# Redesigning a nanobody against archaeal endonuclease III

The target was an archaeal endonuclease III: MSDADGGSYTLVVDLAEDATLSAGALGECHLPAGTYAYTGSALGSGGFSRVDRHRRTARGDHDVRHWHVDYLLGHPAARIDRVVRSRGVDVECAVARRLPDGPIDGFGASDCGCPSHLAGGEALDDLADRAVAAHEAAVAETDDPDATVDVVAGSGE

The starting nanobody, numbered sequentially along its chain, was: EVQLVESGGGLVQPGGSLRLSCAASGYTYNINLMGWYRQAPGKGREFVAAITRKGGTIYADSVKGRFTISRDNSKNTVYLQMNSLRAEDTAVYYCAAYTLSGSLTRYWGQGTQVTVSS

Modelled complex:
């Protein structure tokens, strides 16, 4: 069973040049070139197929901009480097609060008390490793013995 | 091709301290994340702490403020300073190292026993 299962995820995103995003209700947001980690959930009926939608957005194959992250991923200099997943659990906020602060208050966090679900300011491999550690820590706080953390490529497997 | 050897476990009274060490050998170039897990009798293995090559740390909520993870990259060694120990910290502590080249591979040490008892 693969992407039909759901859970929580972090997209590790490389932005190769400075960007100005029109992020819906957040307005105009300025992002320096660098590495970002976006954390979300995929607990609906489609499960982790939401990550495949993010991949389509990032490669220019999906034009709908619905979530804040769509504006980042839709930028031509953005690519998803890898995805960290916590299978079977809702740990989105627990992960987000364990990651470094990001440049945009409220990004992806309209329904919770987190400052932002977009982290930044780290080297690519270091931010990916912090995302793995954050998911491992968050899963440890659940009482679900079947919850697991894995990593998949940004382009899919 | 990565070997992890833990040391520093033992018996300690509540409120006491221990320092665990874990040395990595073999093909250590690709190791960026190292950490500690623990397993109490009859329970699953749970995350304790992790540290990136550049020193970024993540802790389980149950140990935050009491445990400190650190590393010496020149020795490929990670440490866990455990202060204010409680009975619930009793477990086998396992060193972990991660390689990440398209997918996540975990390496485990053999474990070191920590027992917190009067």
């Amino acid at each position: 069973m693969s992407d039909a299962d759901g859970g929580s995820y972090t997209l590790v995103v490389d932005l190769a040049e400075d960007a100005t995003l029109s992020a819906g209700a957040l307005g105009e947001c300025h992002l320096p070139a660098g590495t970002y980690a976006y954390t979300g959930s995929a607990l609906g009926s489609g499960g982790f197929s939401r990550v495949d939608r993010h991949r389509r957005t990032a490669r220019g194959d999906h034009d709908v901009r619905h979530w804040h992250v769509d504006y980042l991923l839709g930028h031509p200099a953005a690519r998803i480097d890898r995805v960290v997943r916590s299978r079977g659990v809702d740990v989105e906020c627990a992960v987000a609060r364990r990651l470094p602060d990001g440049p945009i208050d409220g990004f992806g966090a309209s329904d919770c008390g987190c400052p932002s679900h977009l982290a930044g300011g780290e080297a690519l491999d270091d931010l990916a490793d912090r995302a793995v550690a954050a998911h491992e820590a968050a899963v440890a706080e659940t009482d679900d013995p079947d919850a697991t953390v894995d990593v998949v490529a940004g382009s899919g497997e | 091709e990565v070997q992890l050897v833990e040391s520093g476990g033992g018996l300690v009274q509540p409120g006491g301290s221990l320092r665990l060490s874990c040395a990595a050998s073999g093909y250590t170039y690709n190791i960026n994340l190292m950490g500690w897990y623990r397993q109490a009798p009859g329970k699953g293995r749970e995350f304790v702490a992790a540290i990136t090559r550049k020193g970024g740390t993540i802790y389980a909520d149950s140990v935050k403020g009491r445990f400190t993870i650190s590393r010496d990259n020149s020795k490929n060694t990670v440490y866990l300073q455990m202060n204010s120990l409680r009975a619930e910290d009793t477990a086998v502590y396992y060193c972990a190292a991660y390689t990440l080249s398209g997918s996540l591979t975990r390496y485990w040490g053999q474990g070191t026993q920590v027992t917190v008892s009067s």

Every structure and binding outcome here was computed, not measured.

## Trial 1: T52N + Y98L + R106D

The binder's Thr52 hydrogen-bonded to target Asp126, while its Tyr98 grazed Val132 and Glu136. Its Arg106 formed a salt bridge with Glu136 and a hydrogen bond to Val149's backbone. Against the starting design, the initial reference, I'd call this a heavy loser for predicted binding.

No reliable pose emerged. Placing negative aspartate opposite Glu136 plausibly turned attraction into repulsion, though any of the replacements could have contributed.

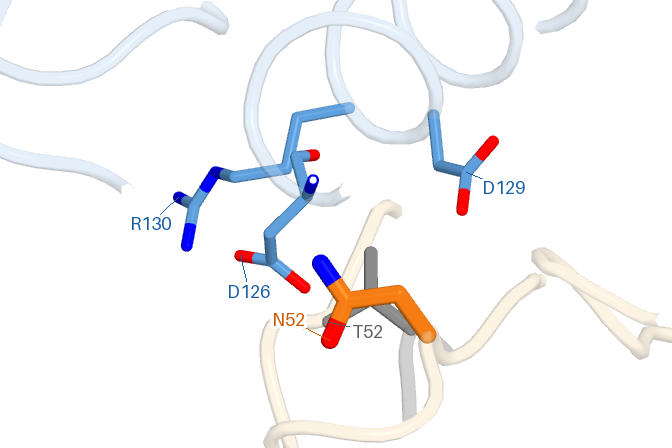
T52N overlaid on the earlier pose, with the old side chain gray, the new one orange, and target Asp126, Asp129 and Arg130 blue. Throughout, dashed lines are the polar contacts of just the one model drawn; the text goes by what most predictions agree on, which may be fewer bonds.

## Trial 2: T52S + Y59F + L104A

Binder Thr52 also rested against target Asp129 and Arg130, Tyr59 brushed target Arg98 and Ala137, and Leu104 nestled against target Val132 and Val151. The modelled complex bound far less tightly than the reference.

Its geometry was uncertain. Alanine may have been too short to cover the hydrophobic valines.

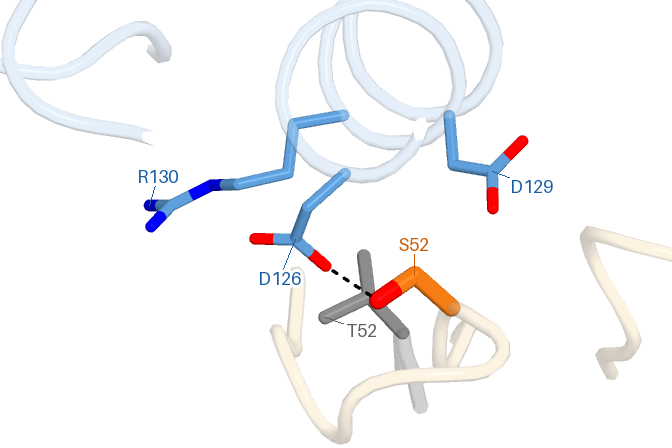
T52S with target Asp126, Asp129 and Arg130.

## Trial 3: L33V + T52Y + L104M

Binder Leu33, in CDR1, lay against target Asp129 and Val132, sharing these partners with the binder's Thr52 and Leu104, respectively. In predicted binding, this was a large step backward.

The binder could not be placed reliably. Tyrosine might have crowded the target helix while the other replacements disturbed the fit around Val132.

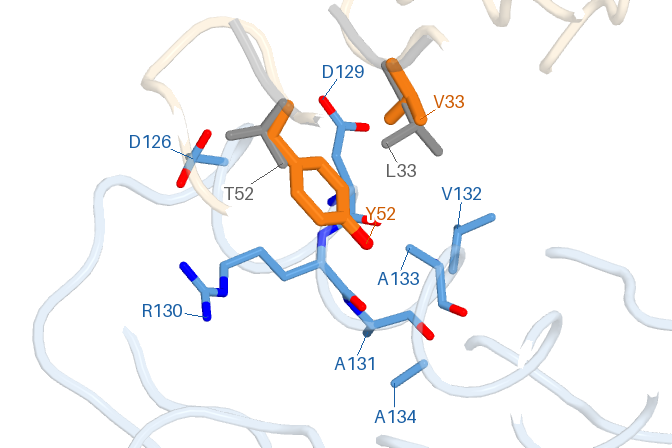
T52Y + L33V overlaid on the earlier pose, near target Asp126, Asp129, Arg130 and Val132.

## Trial 4: L33F + I58W + L104F

Binder Ile58, in CDR2, contacted target Arg98, Ala133 and Ala134, while both leucines met target Val132. Here was the call: predicted binding was sharply down.

No dependable structure resulted. The aromatic rings together may have been too bulky for sites that held smaller, branched side chains.

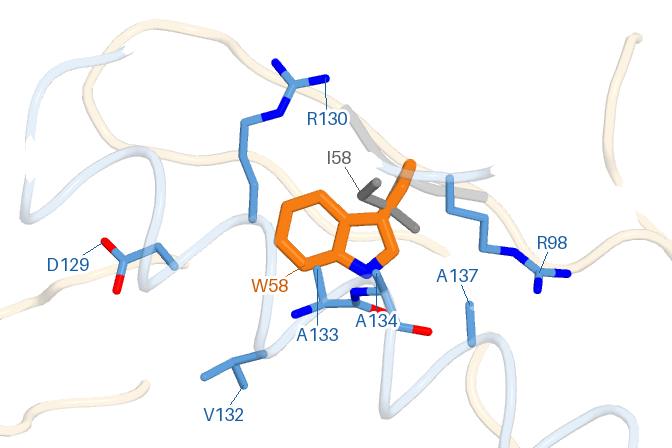
I58W overlaid on the earlier pose, near target Arg98, Ala133 and Ala134.

## Trial 5: N32Q + Y59H

Binder Asn32 skimmed target Asp125 and Asp129, and Tyr59 only just reached target Arg98 and Ala137. Given these replacements, the binder was expected to bind far worse.

Its placement was unresolved, and such light original contacts did not explain the loss.

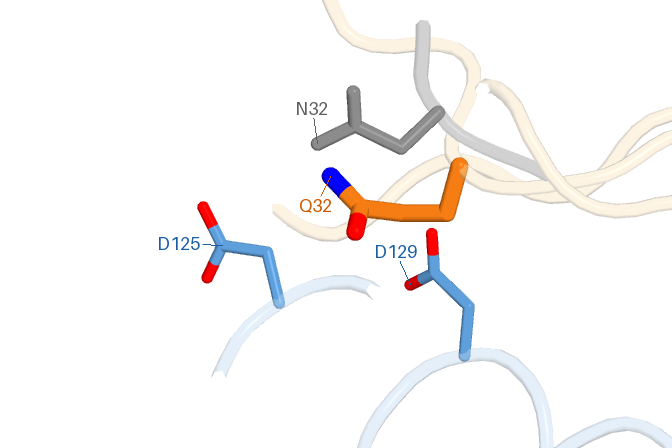
N32Q with target Asp125 and Asp129.

## Trial 6: T52N + I58L + G102P

The binder's Thr52 and Ile58 lay along the target helix, while its CDR3 residue Gly102 grazed target Val151. Built from the reference, this variant was predicted to be much the weaker binder.

There was no trustworthy pose. Proline could have restricted the loop's backbone, or the reshaped CDR2 side chains could have fitted poorly.

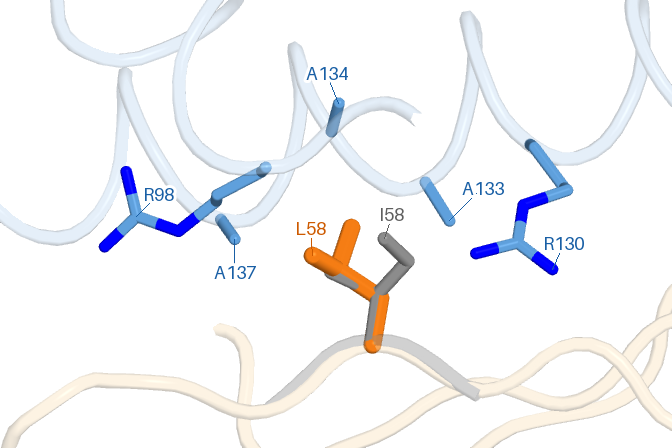
I58L overlaid on the earlier pose, near target Arg98, Ala133 and Ala134.

## Trial 7: G56A + Y59F + G102R

These binder residues made only glancing contacts: Gly56 with target Arg130, Tyr59 with target Arg98 and Ala137, and Gly102 with target Val151. I'd call the combination a predicted winner, and it became the reference.

Ala56 now leaned on Arg130, while Phe59 and Arg102 stayed peripheral. Elsewhere, binder Asn32 gained a hydrogen bond to target Asp129 and Leu100 reached target Ala128, although Thr52 lost its packing against target Asp126. Small adjustments across the interface may have added up, but no replacement was tested alone.

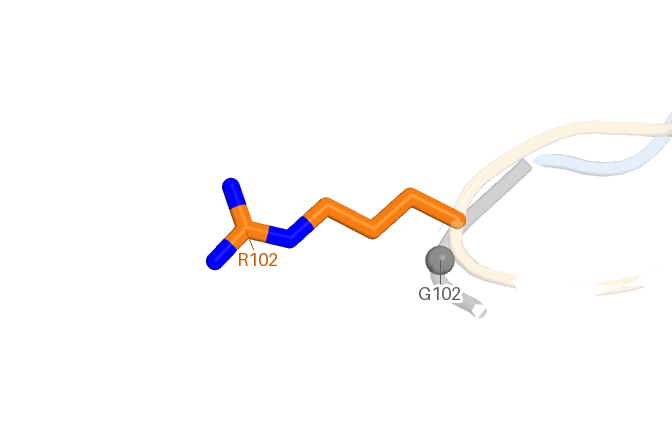
G102R, with no target residue close enough to be drawn.

## Trial 8: K54E + Y98R + L104F

Binder Lys54 sat against target Asp126, Tyr98 against target Glu136, and Leu104 against target Val132 and Val151. The variant's complex was computed to be far less tight than the new reference.

No convincing pose appeared. Glutamate beside Asp126 was one suspect, since like charges repel, and a rigid ring at 104 was another.

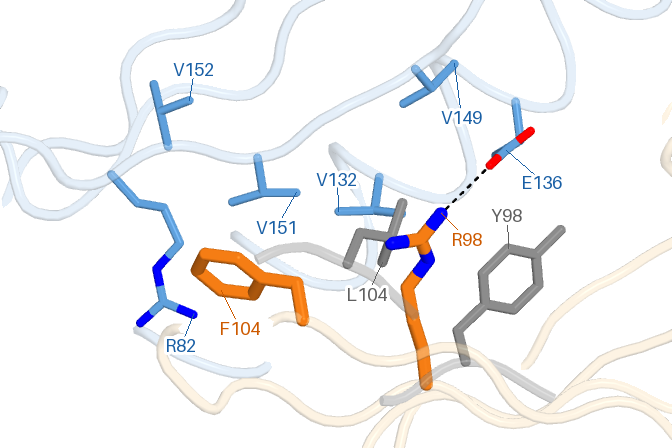
L104F + Y98R with target Val132, Glu136 and Val151.

## Trial 9: T52D + Y98N

Binder Thr52 still hydrogen-bonded to target Asp126, and Tyr98 pressed against target Glu136. For predicted binding, this was a long step back from the reference.

The new contacts were uncertain. Adding negative charge near the target's aspartates while removing the ring at 98 may have been too disruptive together.

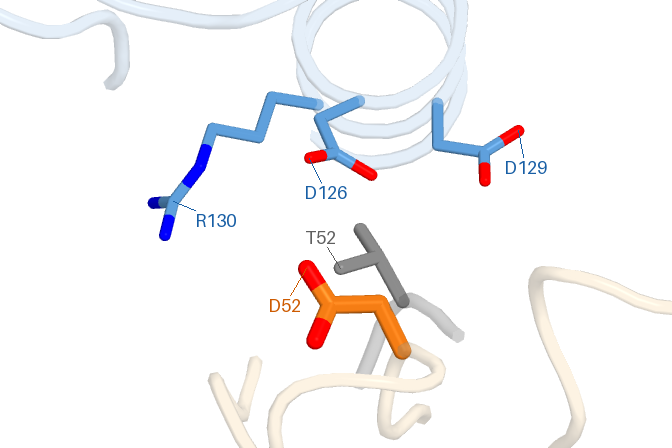
T52D with target Asp126, Asp129 and Arg130.

## Trial 10: A56V + L100E + R106L

Binder Ala56 touched target Arg130, Leu100 covered target Arg82, Ala128 and Val151, and Arg106 paired with target Glu136. The call here: computed binding fell steeply.

No pose was credible. Leucine could not preserve the salt bridge, and glutamate probably suited the partly hydrophobic patch poorly, despite nearby Arg82.

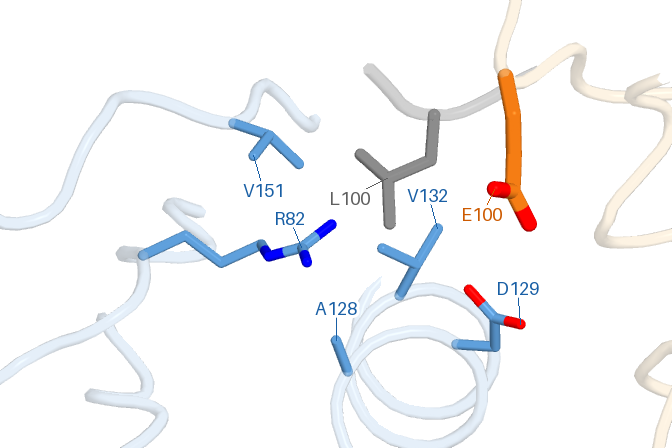
L100E overlaid on the earlier pose, near target Arg82, Ala128 and Val151.

## Trial 11: N32G + Y98F

Binder Asn32 hydrogen-bonded to target Asp129, while Tyr98 rested on target Glu136. With these replacements, the binder was expected to bind better, and it became the reference.

Gly32 and Phe98 only skimmed those partners. However, binder Thr52 regained its packing against target Asp126, which also accepted a hydrogen bond from binder Lys54's backbone. Trimming the side chains perhaps let CDR2 settle more snugly.

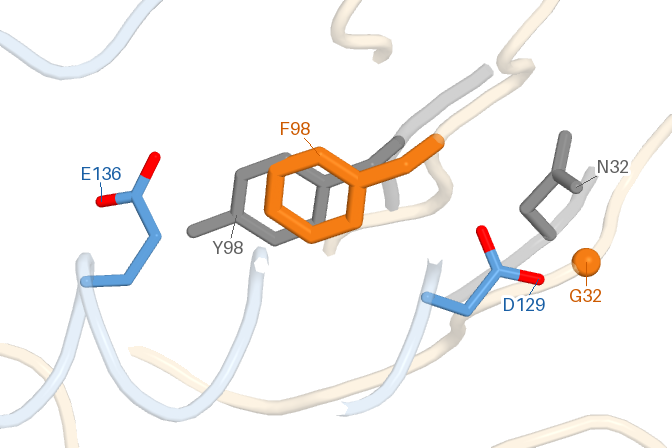
Y98F + N32G with target Asp129 and Glu136.

## Trial 12: T52Y + K54W + F59M

Binder Thr52 and Lys54 both held target Asp126, while Phe59 brushed target Arg98 and Ala137. Derived from the updated reference, this variant was modelled as a far weaker binder.

It lacked a reliable pose. Large rings may have pushed CDR2 away from Asp126.

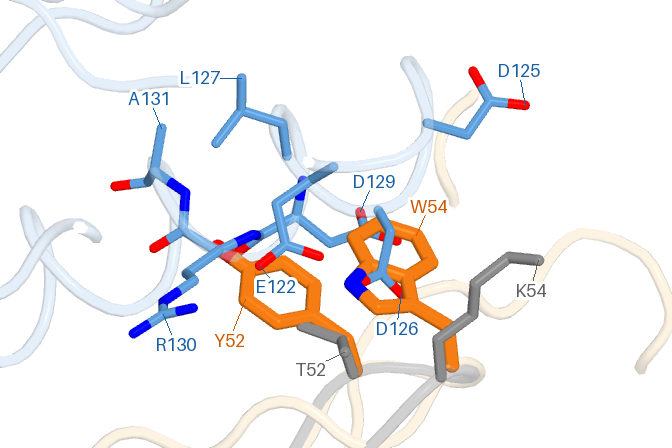
T52Y + K54W overlaid on the earlier pose, near target Asp126, Asp129 and Arg130.

## Trial 13: T52V + R106D

Binder Thr52 and Arg106 made polar links to target Asp126 and Glu136, respectively. I'd call this pair a predicted loser by a wide margin.

The complex was poorly defined. Valine lacks threonine's hydroxyl and aspartate reverses arginine's charge, so both links may have failed.

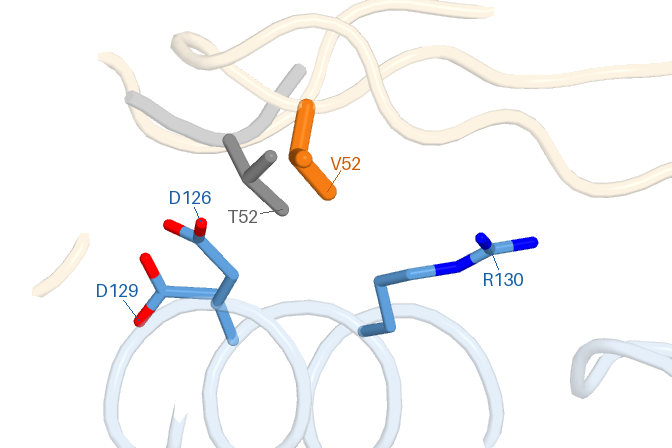
T52V with target Asp126, Asp129 and Arg130.

## Trial 14: R102K + R106Y

In this reference, binder Arg102 hydrogen-bonded to target Glu157's backbone, and Arg106 engaged target Glu136 and Val149's backbone. The predicted complex bound less tightly than the reference.

Lys102 merely grazed target Val151, Val152 and Ala153. Tyr106 lay against Glu136 and hydrogen-bonded to it, which apparently did not make up for losing the salt bridge and backbone bonds.

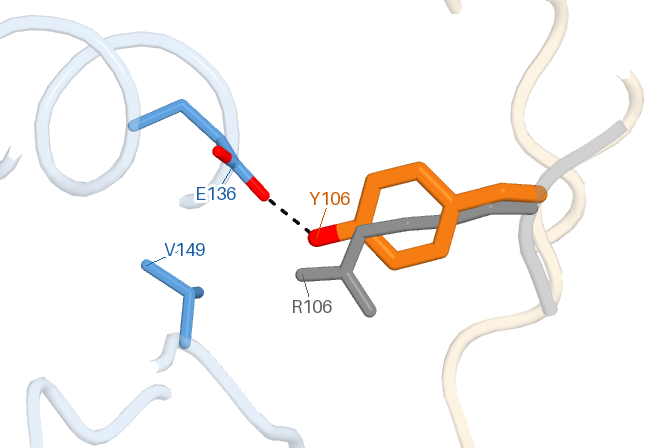
R106Y with target Glu136 and Val149.

## Trial 15: A50L + T52D + F98H

Binder Ala50 lightly touched target Ala133, Thr52 hydrogen-bonded to target Asp126, and Phe98 skimmed target Glu136. In predicted binding, this was roughly neither gain nor loss, so the reference stayed.

Asp52 lost threonine's close contacts, but Leu50 met Ala133 and Glu136, and His98 also pressed on Glu136. Binder Lys54 traded its backbone bond to Asp126 for a salt bridge. These gains, with added packing from binder Phe47 and Ile58, may have offset the loss at 52.

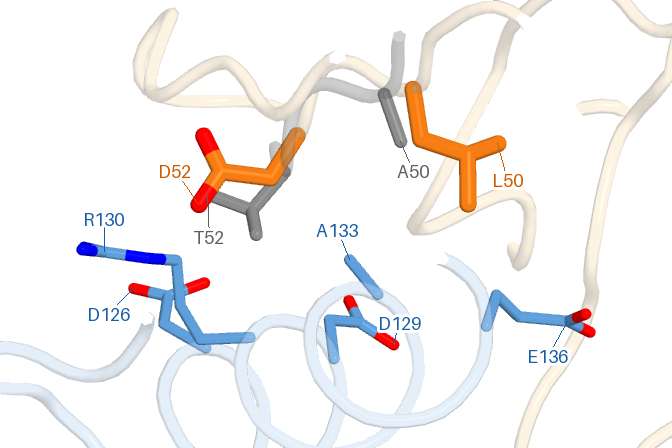
T52D + A50L with target Asp126, Arg130, Ala133 and Glu136.

## Trial 16: I58V + F59W + L100Y

Binder Ile58 contacted target Arg98, Arg130 and Ala133, while Phe59 grazed target Arg98 and Ala137. Binder Leu100 sat on target Arg82, Ala128 and Val151. Here was the call: predicted binding was up, making this the reference.

Val58 retained only Ala133, Trp59 remained peripheral, and Tyr100 kept Arg82 and Val151. Binder Ala56 no longer leaned on Arg130. An aromatic ring may suit Arg82's flat, charged end, but the contacts alone did not explain the gain.

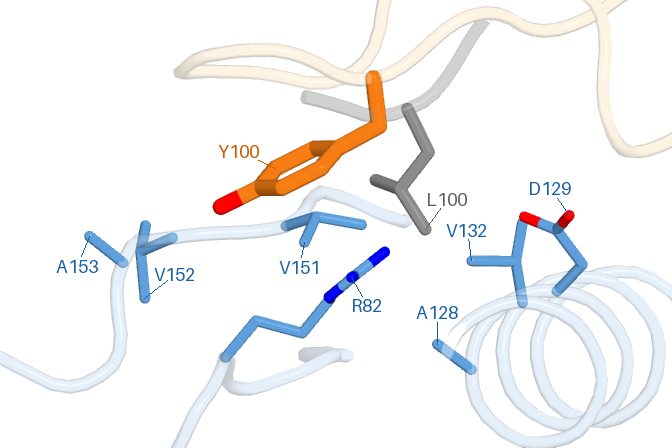
L100Y with target Arg82, Ala128 and Val151.

## What this target wants from a binder

The best design carried N32G + G56A + I58V + Y59W + Y98F + L100Y + G102R and was predicted to bind far better than the start: EVQLVESGGGLVQPGGSLRLSCAASGYTYNIGLMGWYRQAPGKGREFVAAITRKGATVWADSVKGRFTISRDNSKNTVYLQMNSLRAEDTAVYYCAAFTYSRSLTRYWGQGTQVTVSS

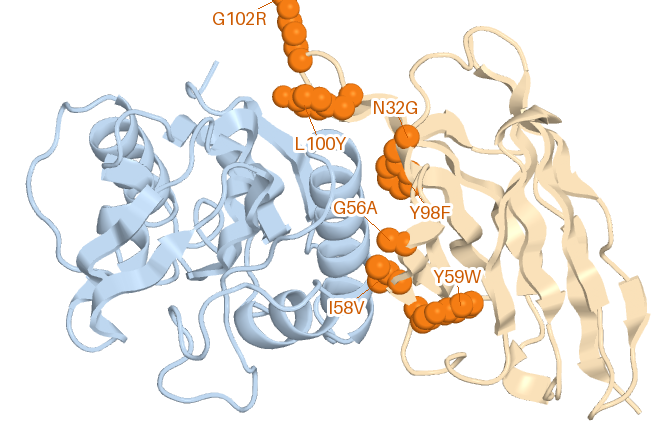
The final complex, with the target pale blue, the binder pale orange, and side chains differing from the start as orange spheres.

The predictions favored keeping the binder's polar anchors. Its Arg106 and framework Tyr37 held target Glu136, and its Asp61 formed salt bridges with target Arg98 and Arg97, although positions 37 and 61 were never varied. Small, hydroxyl-bearing Thr52 joined the backbone of binder residues 53 and 54 in hydrogen-bonding to target Asp126. Replacing it was tolerated only once, alongside new contacts elsewhere.

They also favored moderately sized hydrophobic side chains at binder positions 33, 58 and 104, facing target Val132, Ala133 and Val151. Aromatic rings fitted at binder position 47 against target Glu136 and Ala137, at 98 against target Val132, and at 100 against target Arg82 and Val151.

The combinations that fared badly included acidic residues at binder positions 54, 100 or 106, or bulky rings at 33, 52, 54, 58 or 104. Because every trial combined replacements, avoiding these is an inference from the predictions rather than a rule for each position.